Designing a nanobody against the ribonuclease P protein

The target is the protein component of ribonuclease P from Pseudomonadota: MVISKKIYHSSYSSIFFDDDSPDLKLKIVVKKKDYSLAVQRNKIKRWIREIFNKNLLNNGYVVVVRSGFLETGFKNISSDFQTALDNFVKGR

The starting nanobody, numbered sequentially along its chain, is: QVQLQESGGGLVQAGGSLRLSCAASGYTGIIDLMGWYRQAPGKEREFVAAIWDFGLTFYADSVKGRFTISRDNAKNTVYLQMNSLKPEDTAVYYCAAGDLDPDEMDYWGQGTQVTVSS

Every structure and outcome here is a computed prediction, not a laboratory measurement.

What does L100F do in the binder's CDR3 loop? Leu100 rests against the target's His9, Ser13, Ser14, Val64 and Arg66.

Result: The candidate is predicted to bind much better and becomes the current lead. Phe100 keeps those neighbours and also reaches the target's Tyr12, while several salt bridges rearrange. A broad, flat ring probably fills this site more fully.

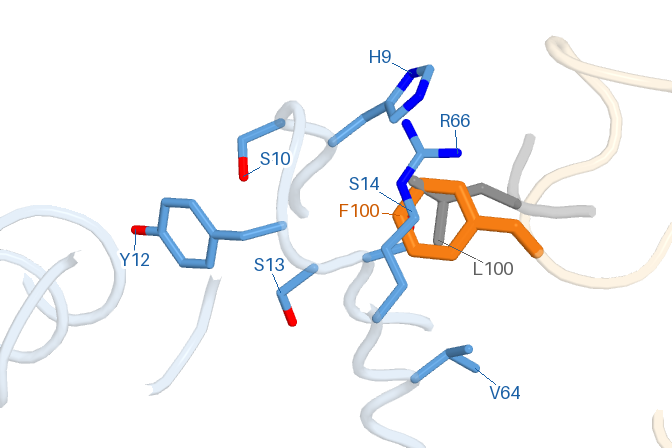
L100F near the target's His9, Tyr12 and Arg66, with the old side chain gray, the new one orange and target residues blue. Each close-up shows one of several predicted models, with close polar atoms joined by dashes; the discussion ignores those that don't recur across predictions.

How does D99N fare? The binder's Asp99 forms a salt bridge with the target's Lys33.

Result: Predicted binding is worse. Asn99 only grazes that lysine. Since the two side chains are similar in size, the missing negative charge is the likely cause.

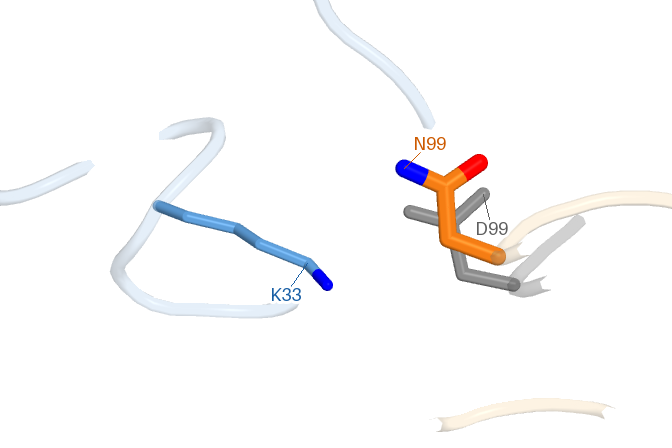
D99N beside the target's Lys33.

What happens with L56G and D101F together? In CDR2, Leu56 touches the target's Phe16 and Asp18. In CDR3, Asp101 pairs with the target's Lys6, lies against His9 and hydrogen-bonds to Ser14.

Result: This candidate is predicted to bind much worse, and no reliable binding arrangement emerges. It gives up both a hydrophobic side chain and a charge, and either loss could be responsible.

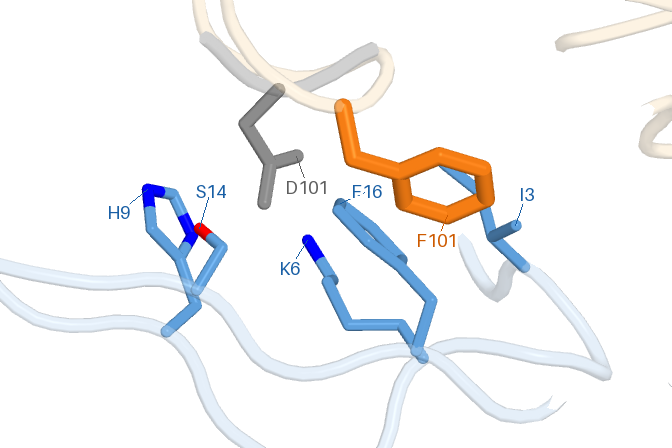
D101F, overlaid on the earlier design's pose, near the target's Lys6, His9 and Ser14.

What about P102V, where the binder's proline sits against the target's Phe16?

Result: Much worse binding is predicted. Val102 touches the target's Ile3 instead, and the binder's Asp101 moves its hydrogen bond from the target's Ser14 to His9. Proline restricts the backbone, so it may be holding CDR3 in a useful shape.

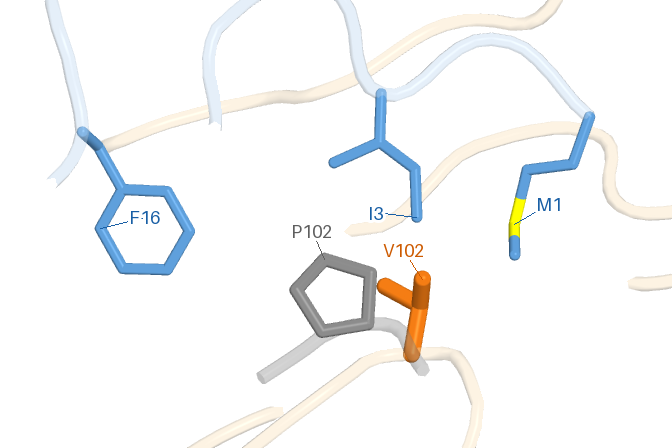
P102V near the target's Ile3 and Phe16.

Where does F100I lead? The binder's Phe100 spans the target's His9, Tyr12, Ser13, Ser14, Val64 and Arg66.

Result: The candidate is expected to bind much worse and has no dependable pose. Isoleucine is hydrophobic too, but it is smaller and branches next to the backbone, which suggests that shape matters here.

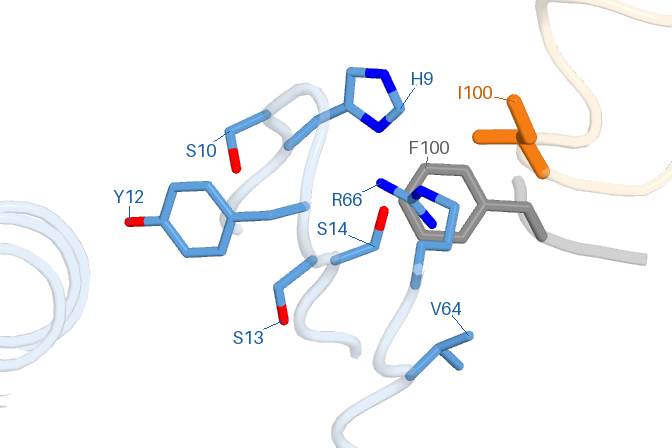
F100I among the target's His9, Tyr12, Ser14 and Arg66.

What is the effect of D99E, which lengthens the binder's acidic partner for the target's Lys33?

Result: It is predicted to bind much worse. Glu99 pairs with the target's Arg66 instead, and the binder's Phe100 loses the target's Tyr12. Together with the asparagine candidate, this suggests that position 99 needs both the charge and the short reach of aspartate.

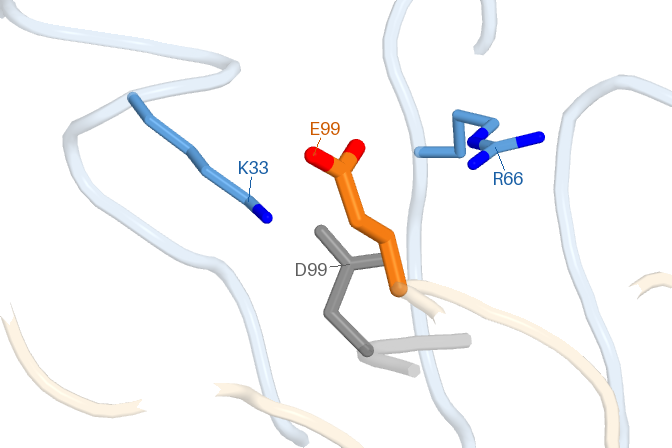
D99E with the target's Lys33 and Arg66.

How do F100L and D101S fare as a pair? Phe100 covers the target site around His9 and Tyr12, while Asp101 meets the target's Lys6, His9 and Ser14.

Result: Binding is predicted to be much worse, with no trustworthy pose. F100L alone would restore the starting design, already predicted to be much weaker, so this candidate cannot tell us what serine costs.

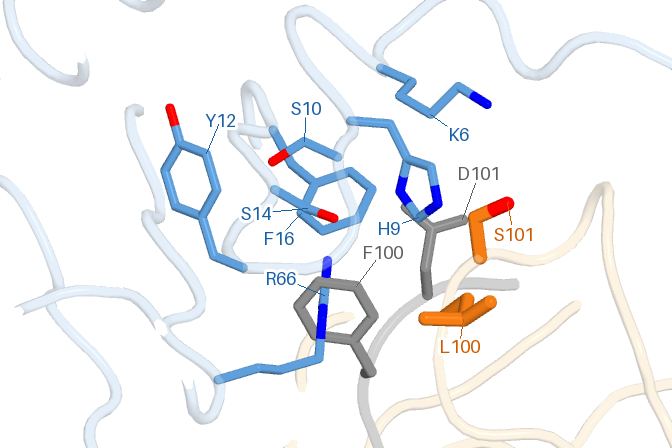
F100L and D101S near the target's Lys6, His9, Tyr12 and Ser14.

What does D101E do to the binder's contacts with the target's Lys6, His9 and Ser14?

Result: The prediction is for much worse binding. Glu101 retains the Lys6 salt bridge but hydrogen-bonds to His9 in place of Ser14, and the binder's Trp52 and Pro102 leave the target's Phe16. The extra carbon seems to disturb the surrounding fit.

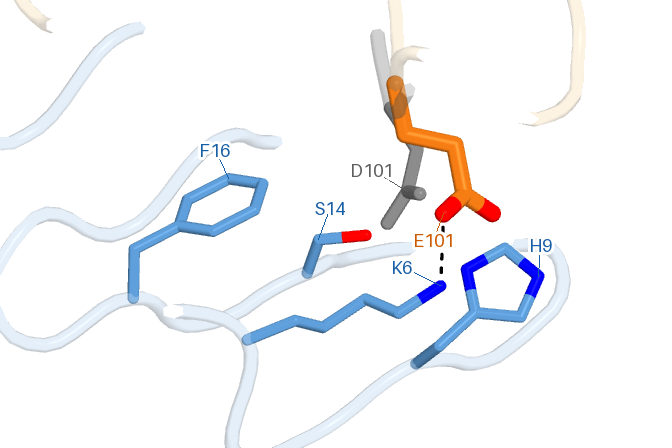
D101E near the target's Lys6, His9 and Ser14.

What follows from combining D32S and L56A? In CDR1, Asp32 forms a salt bridge with the target's Lys31, while in CDR2, Leu56 contacts the target's Phe16 and Asp18.

Result: The pair is predicted to bind much worse, and the nanobody shifts on the target. Ser32 makes no lasting contact, and Ala56 only brushes the target's Asp18, Ser21, Leu24 and Val62. Two anchors appear to loosen, though their effects cannot be separated.

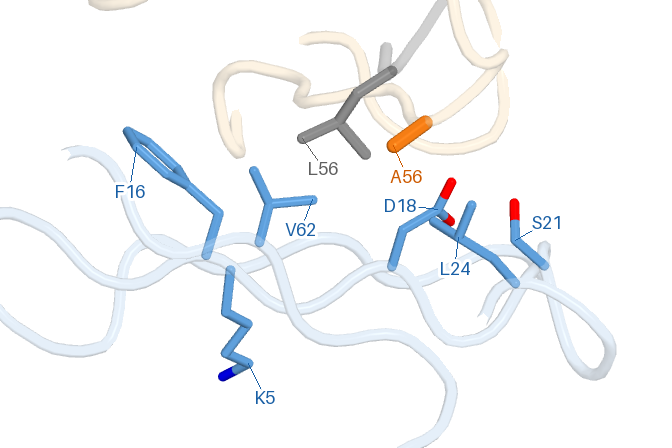
L56A near the target's Phe16, Asp18, Leu24 and Val62.

How does F58Y play out in CDR2, where Phe58 leans on the target's Phe16?

Result: Predicted binding is much worse. Tyr58 touches the target's Ile3 and Asp18 as well, but the binder's Trp52 and Leu56 lose the target's Phe16, and its Phe54 loses the target's Val62. Making room for the hydroxyl may unsettle this hydrophobic cluster.

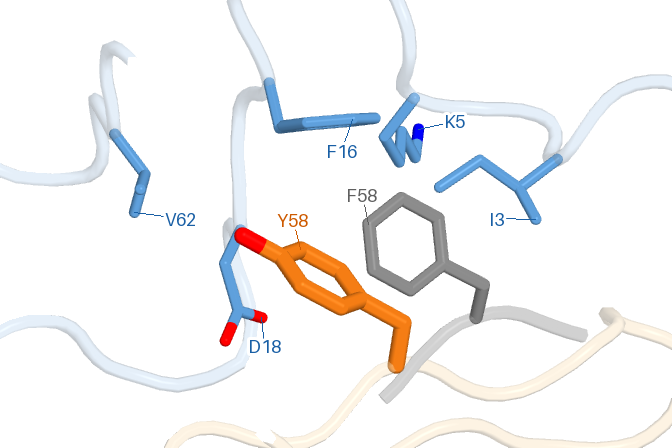
F58Y near the target's Ile3, Phe16 and Asp18.

What happens with F54D? This CDR2 phenylalanine lies across the target's Lys27, Val29 and Val62.

Result: The candidate is predicted to bind much worse, and no credible pose is found. Aspartate could in principle pair with the lysine, but it probably covers the two valines poorly and is costly to bury.

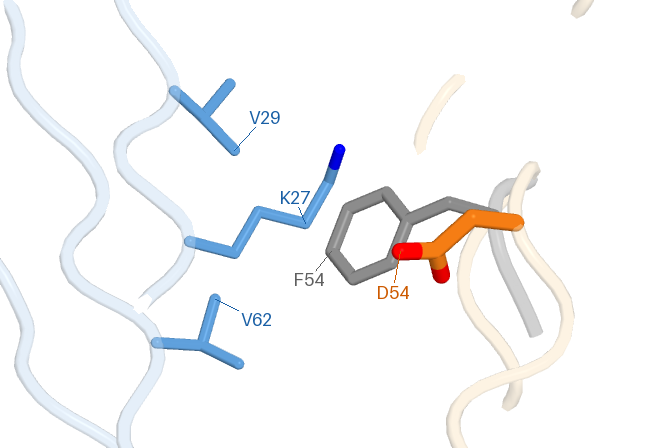
F54D, overlaid on the earlier design's pose, near the target's Lys27, Val29 and Val62.

What about D103F? The binder's Asp103 joins Asp101 in forming salt bridges with the target's Lys6.

Result: Much worse binding is expected, with no well-defined pose. A bulky, neutral ring cannot replace the charge pairing, which plausibly explains the loss.

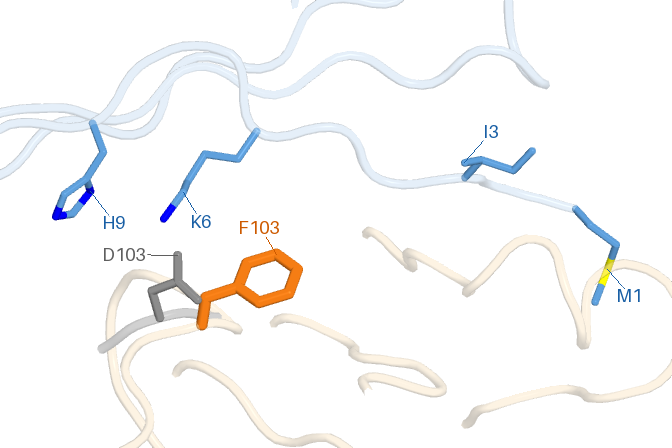
D103F near the target's Ile3, Lys6 and His9.

What does F58L do at the binder's contact with the target's Phe16?

Result: This candidate is predicted to bind better and becomes the current lead, carrying L100F and F58L. Leu58 keeps Phe16 and also touches the target's Ile3 and Lys5. Tyrosine reached more residues too, so the advantage may lie in a smaller nonpolar side chain that leaves its neighbours in place.

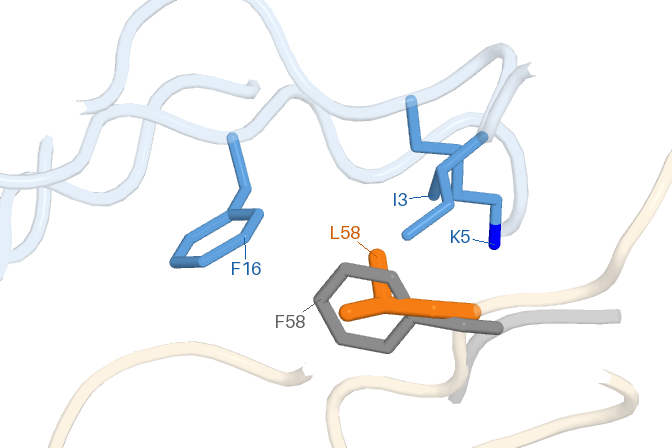
F58L near the target's Ile3, Lys5 and Phe16.

How does E104Y fare in CDR3? Glu104 rests on the target's His9, hydrogen-bonds to it and forms a salt bridge with Arg66.

Result: It is predicted to bind much worse. Tyr104 still lies against His9 but makes neither polar link, and the binder's Phe100 loses the target's Tyr12. The ring apparently cannot make up for the acidic group.

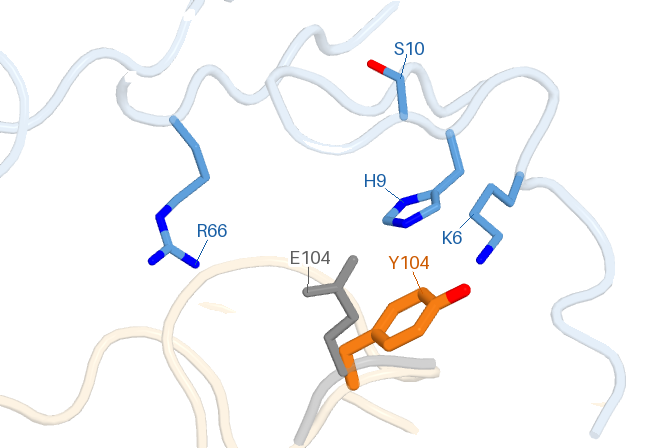
E104Y near the target's His9 and Arg66.

And what of E104L, at the same binder contact with the target's His9 and Arg66?

Result: Predicted binding is again much worse. Leu104 also touches His9 without the hydrogen bond or salt bridge. Two different shapes losing the same links point to the importance of glutamate's carboxylate.

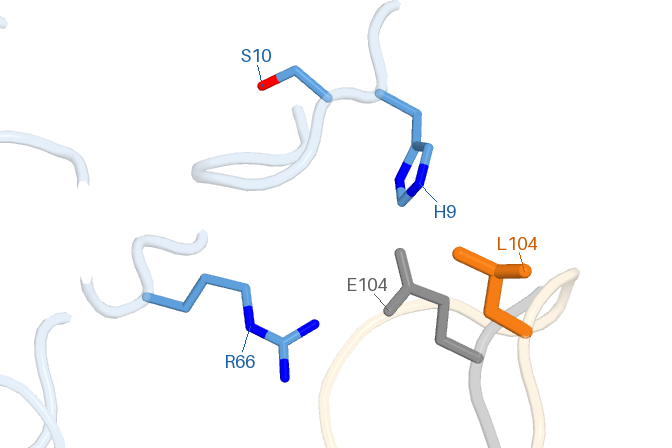
E104L near the target's His9 and Arg66.

What does D101S do alone? The binder's Asp101 engages the target's Lys6, His9 and Ser14.

Result: The candidate is expected to bind much worse. Ser101 makes only a hydrogen bond to His9. Serine lacks the charge and glutamate adds length, so aspartate seems suited to reaching Lys6 and Ser14 at once.

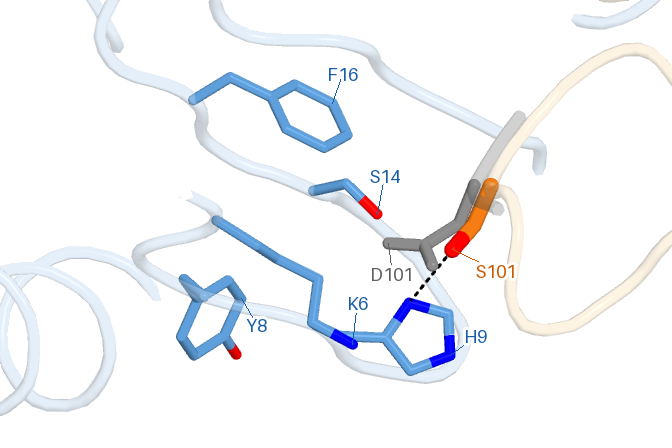
D101S near the target's Lys6, His9 and Ser14.

What happens when F100W is paired with D101E? Phe100 fills the target site bounded by His9, Tyr12, Val64 and Arg66, and Asp101 links the target's Lys6 and Ser14.

Result: Much worse binding is predicted. Although larger, Trp100 loses the target's Tyr12, Ser14 and Val64, while Glu101 keeps Lys6 but loses Ser14. D101E was unfavorable by itself in an earlier lead, so tryptophan's share is uncertain.

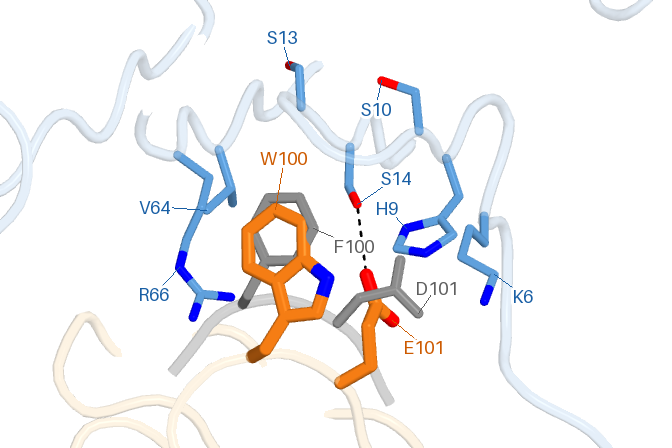
F100W and D101E near the target's Lys6, His9, Ser14 and Arg66.

Where does F100G lead, removing the binder side chain that lies between the target's His9, Tyr12, Val64 and Arg66?

Result: It is predicted to bind much worse, in a shifted pose. Gly100 has only glancing contact with the target's Val29 and Val64. The ring probably helps fix the position of the whole nanobody, and glycine may also loosen the loop.

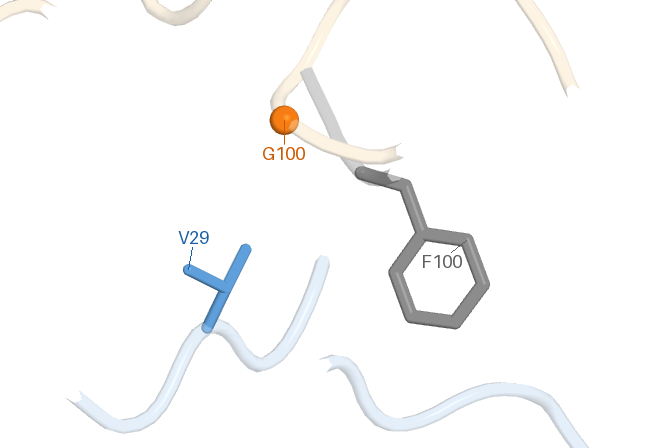
F100G near the target's Val29, with the old binder overlaid on the candidate's pose.

How do D32F and W52Y fare together? Asp32 in CDR1 pairs with the target's Lys31, and Trp52 in CDR2 covers the target's Phe16 and Val64.

Result: The candidate is predicted to bind better, and both changes are kept. Phe32 gives up the salt bridge to lie against the target's Val29, Lys31 and Val64, while Tyr52 preserves tryptophan's contacts. The binder's Asp99 gains a backbone hydrogen bond to the target's Lys31, and its Pro102 leaves the target's Phe16. Wider hydrophobic coverage may explain the gain, but neither change is tested alone.

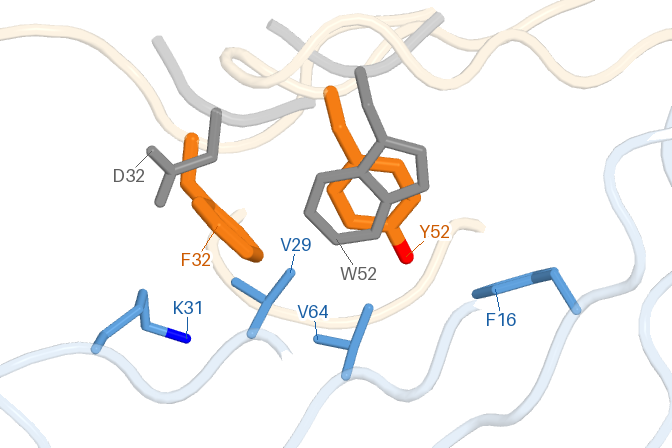
D32F and W52Y near the target's Phe16, Val29, Lys31 and Val64.

The best design overall carries D32F, W52Y, F58L and L100F. It has a confidently modelled interface and is predicted to bind much better than the starting nanobody.

Its sequence is: QVQLQESGGGLVQAGGSLRLSCAASGYTGIIFLMGWYRQAPGKEREFVAAIYDFGLTLYADSVKGRFTISRDNAKNTVYLQMNSLKPEDTAVYYCAAGDFDPDEMDYWGQGTQVTVSS

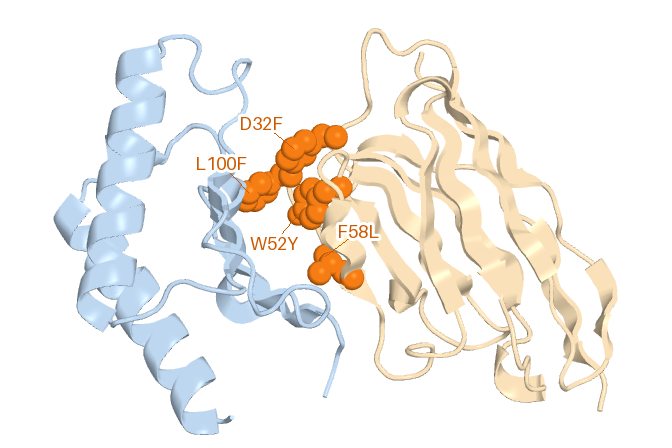
The whole final complex, with the target pale blue, the binder pale orange and side chains that differ from the start as orange spheres.

The predictions favor a binder that covers the target's hydrophobic strand residues and meets nearby positive charges with well-placed acids. The binder's Phe32, Tyr52, Phe54, Leu56 and Leu58 together cover the target's Phe16, Val29, Val62 and Val64, with leucine preferred over either ring tried at position 58. The clearest gain comes from phenylalanine at binder position 100, reaching the target's His9, Tyr12, Val64 and Arg66.

Around that ring, the predictions favor Asp99 for the target's Lys33, Asp101 and Asp103 for its Lys6, and Glu104 for its His9 and Arg66, with Pro102 probably shaping the loop. They argue against neutralizing these CDR3 acids, lengthening Asp99 or Asp101, replacing the proline with valine, shrinking Phe100 or putting an acid at position 54. Keeping a charge or adding contacts is not enough when the change displaces neighbours that already fit.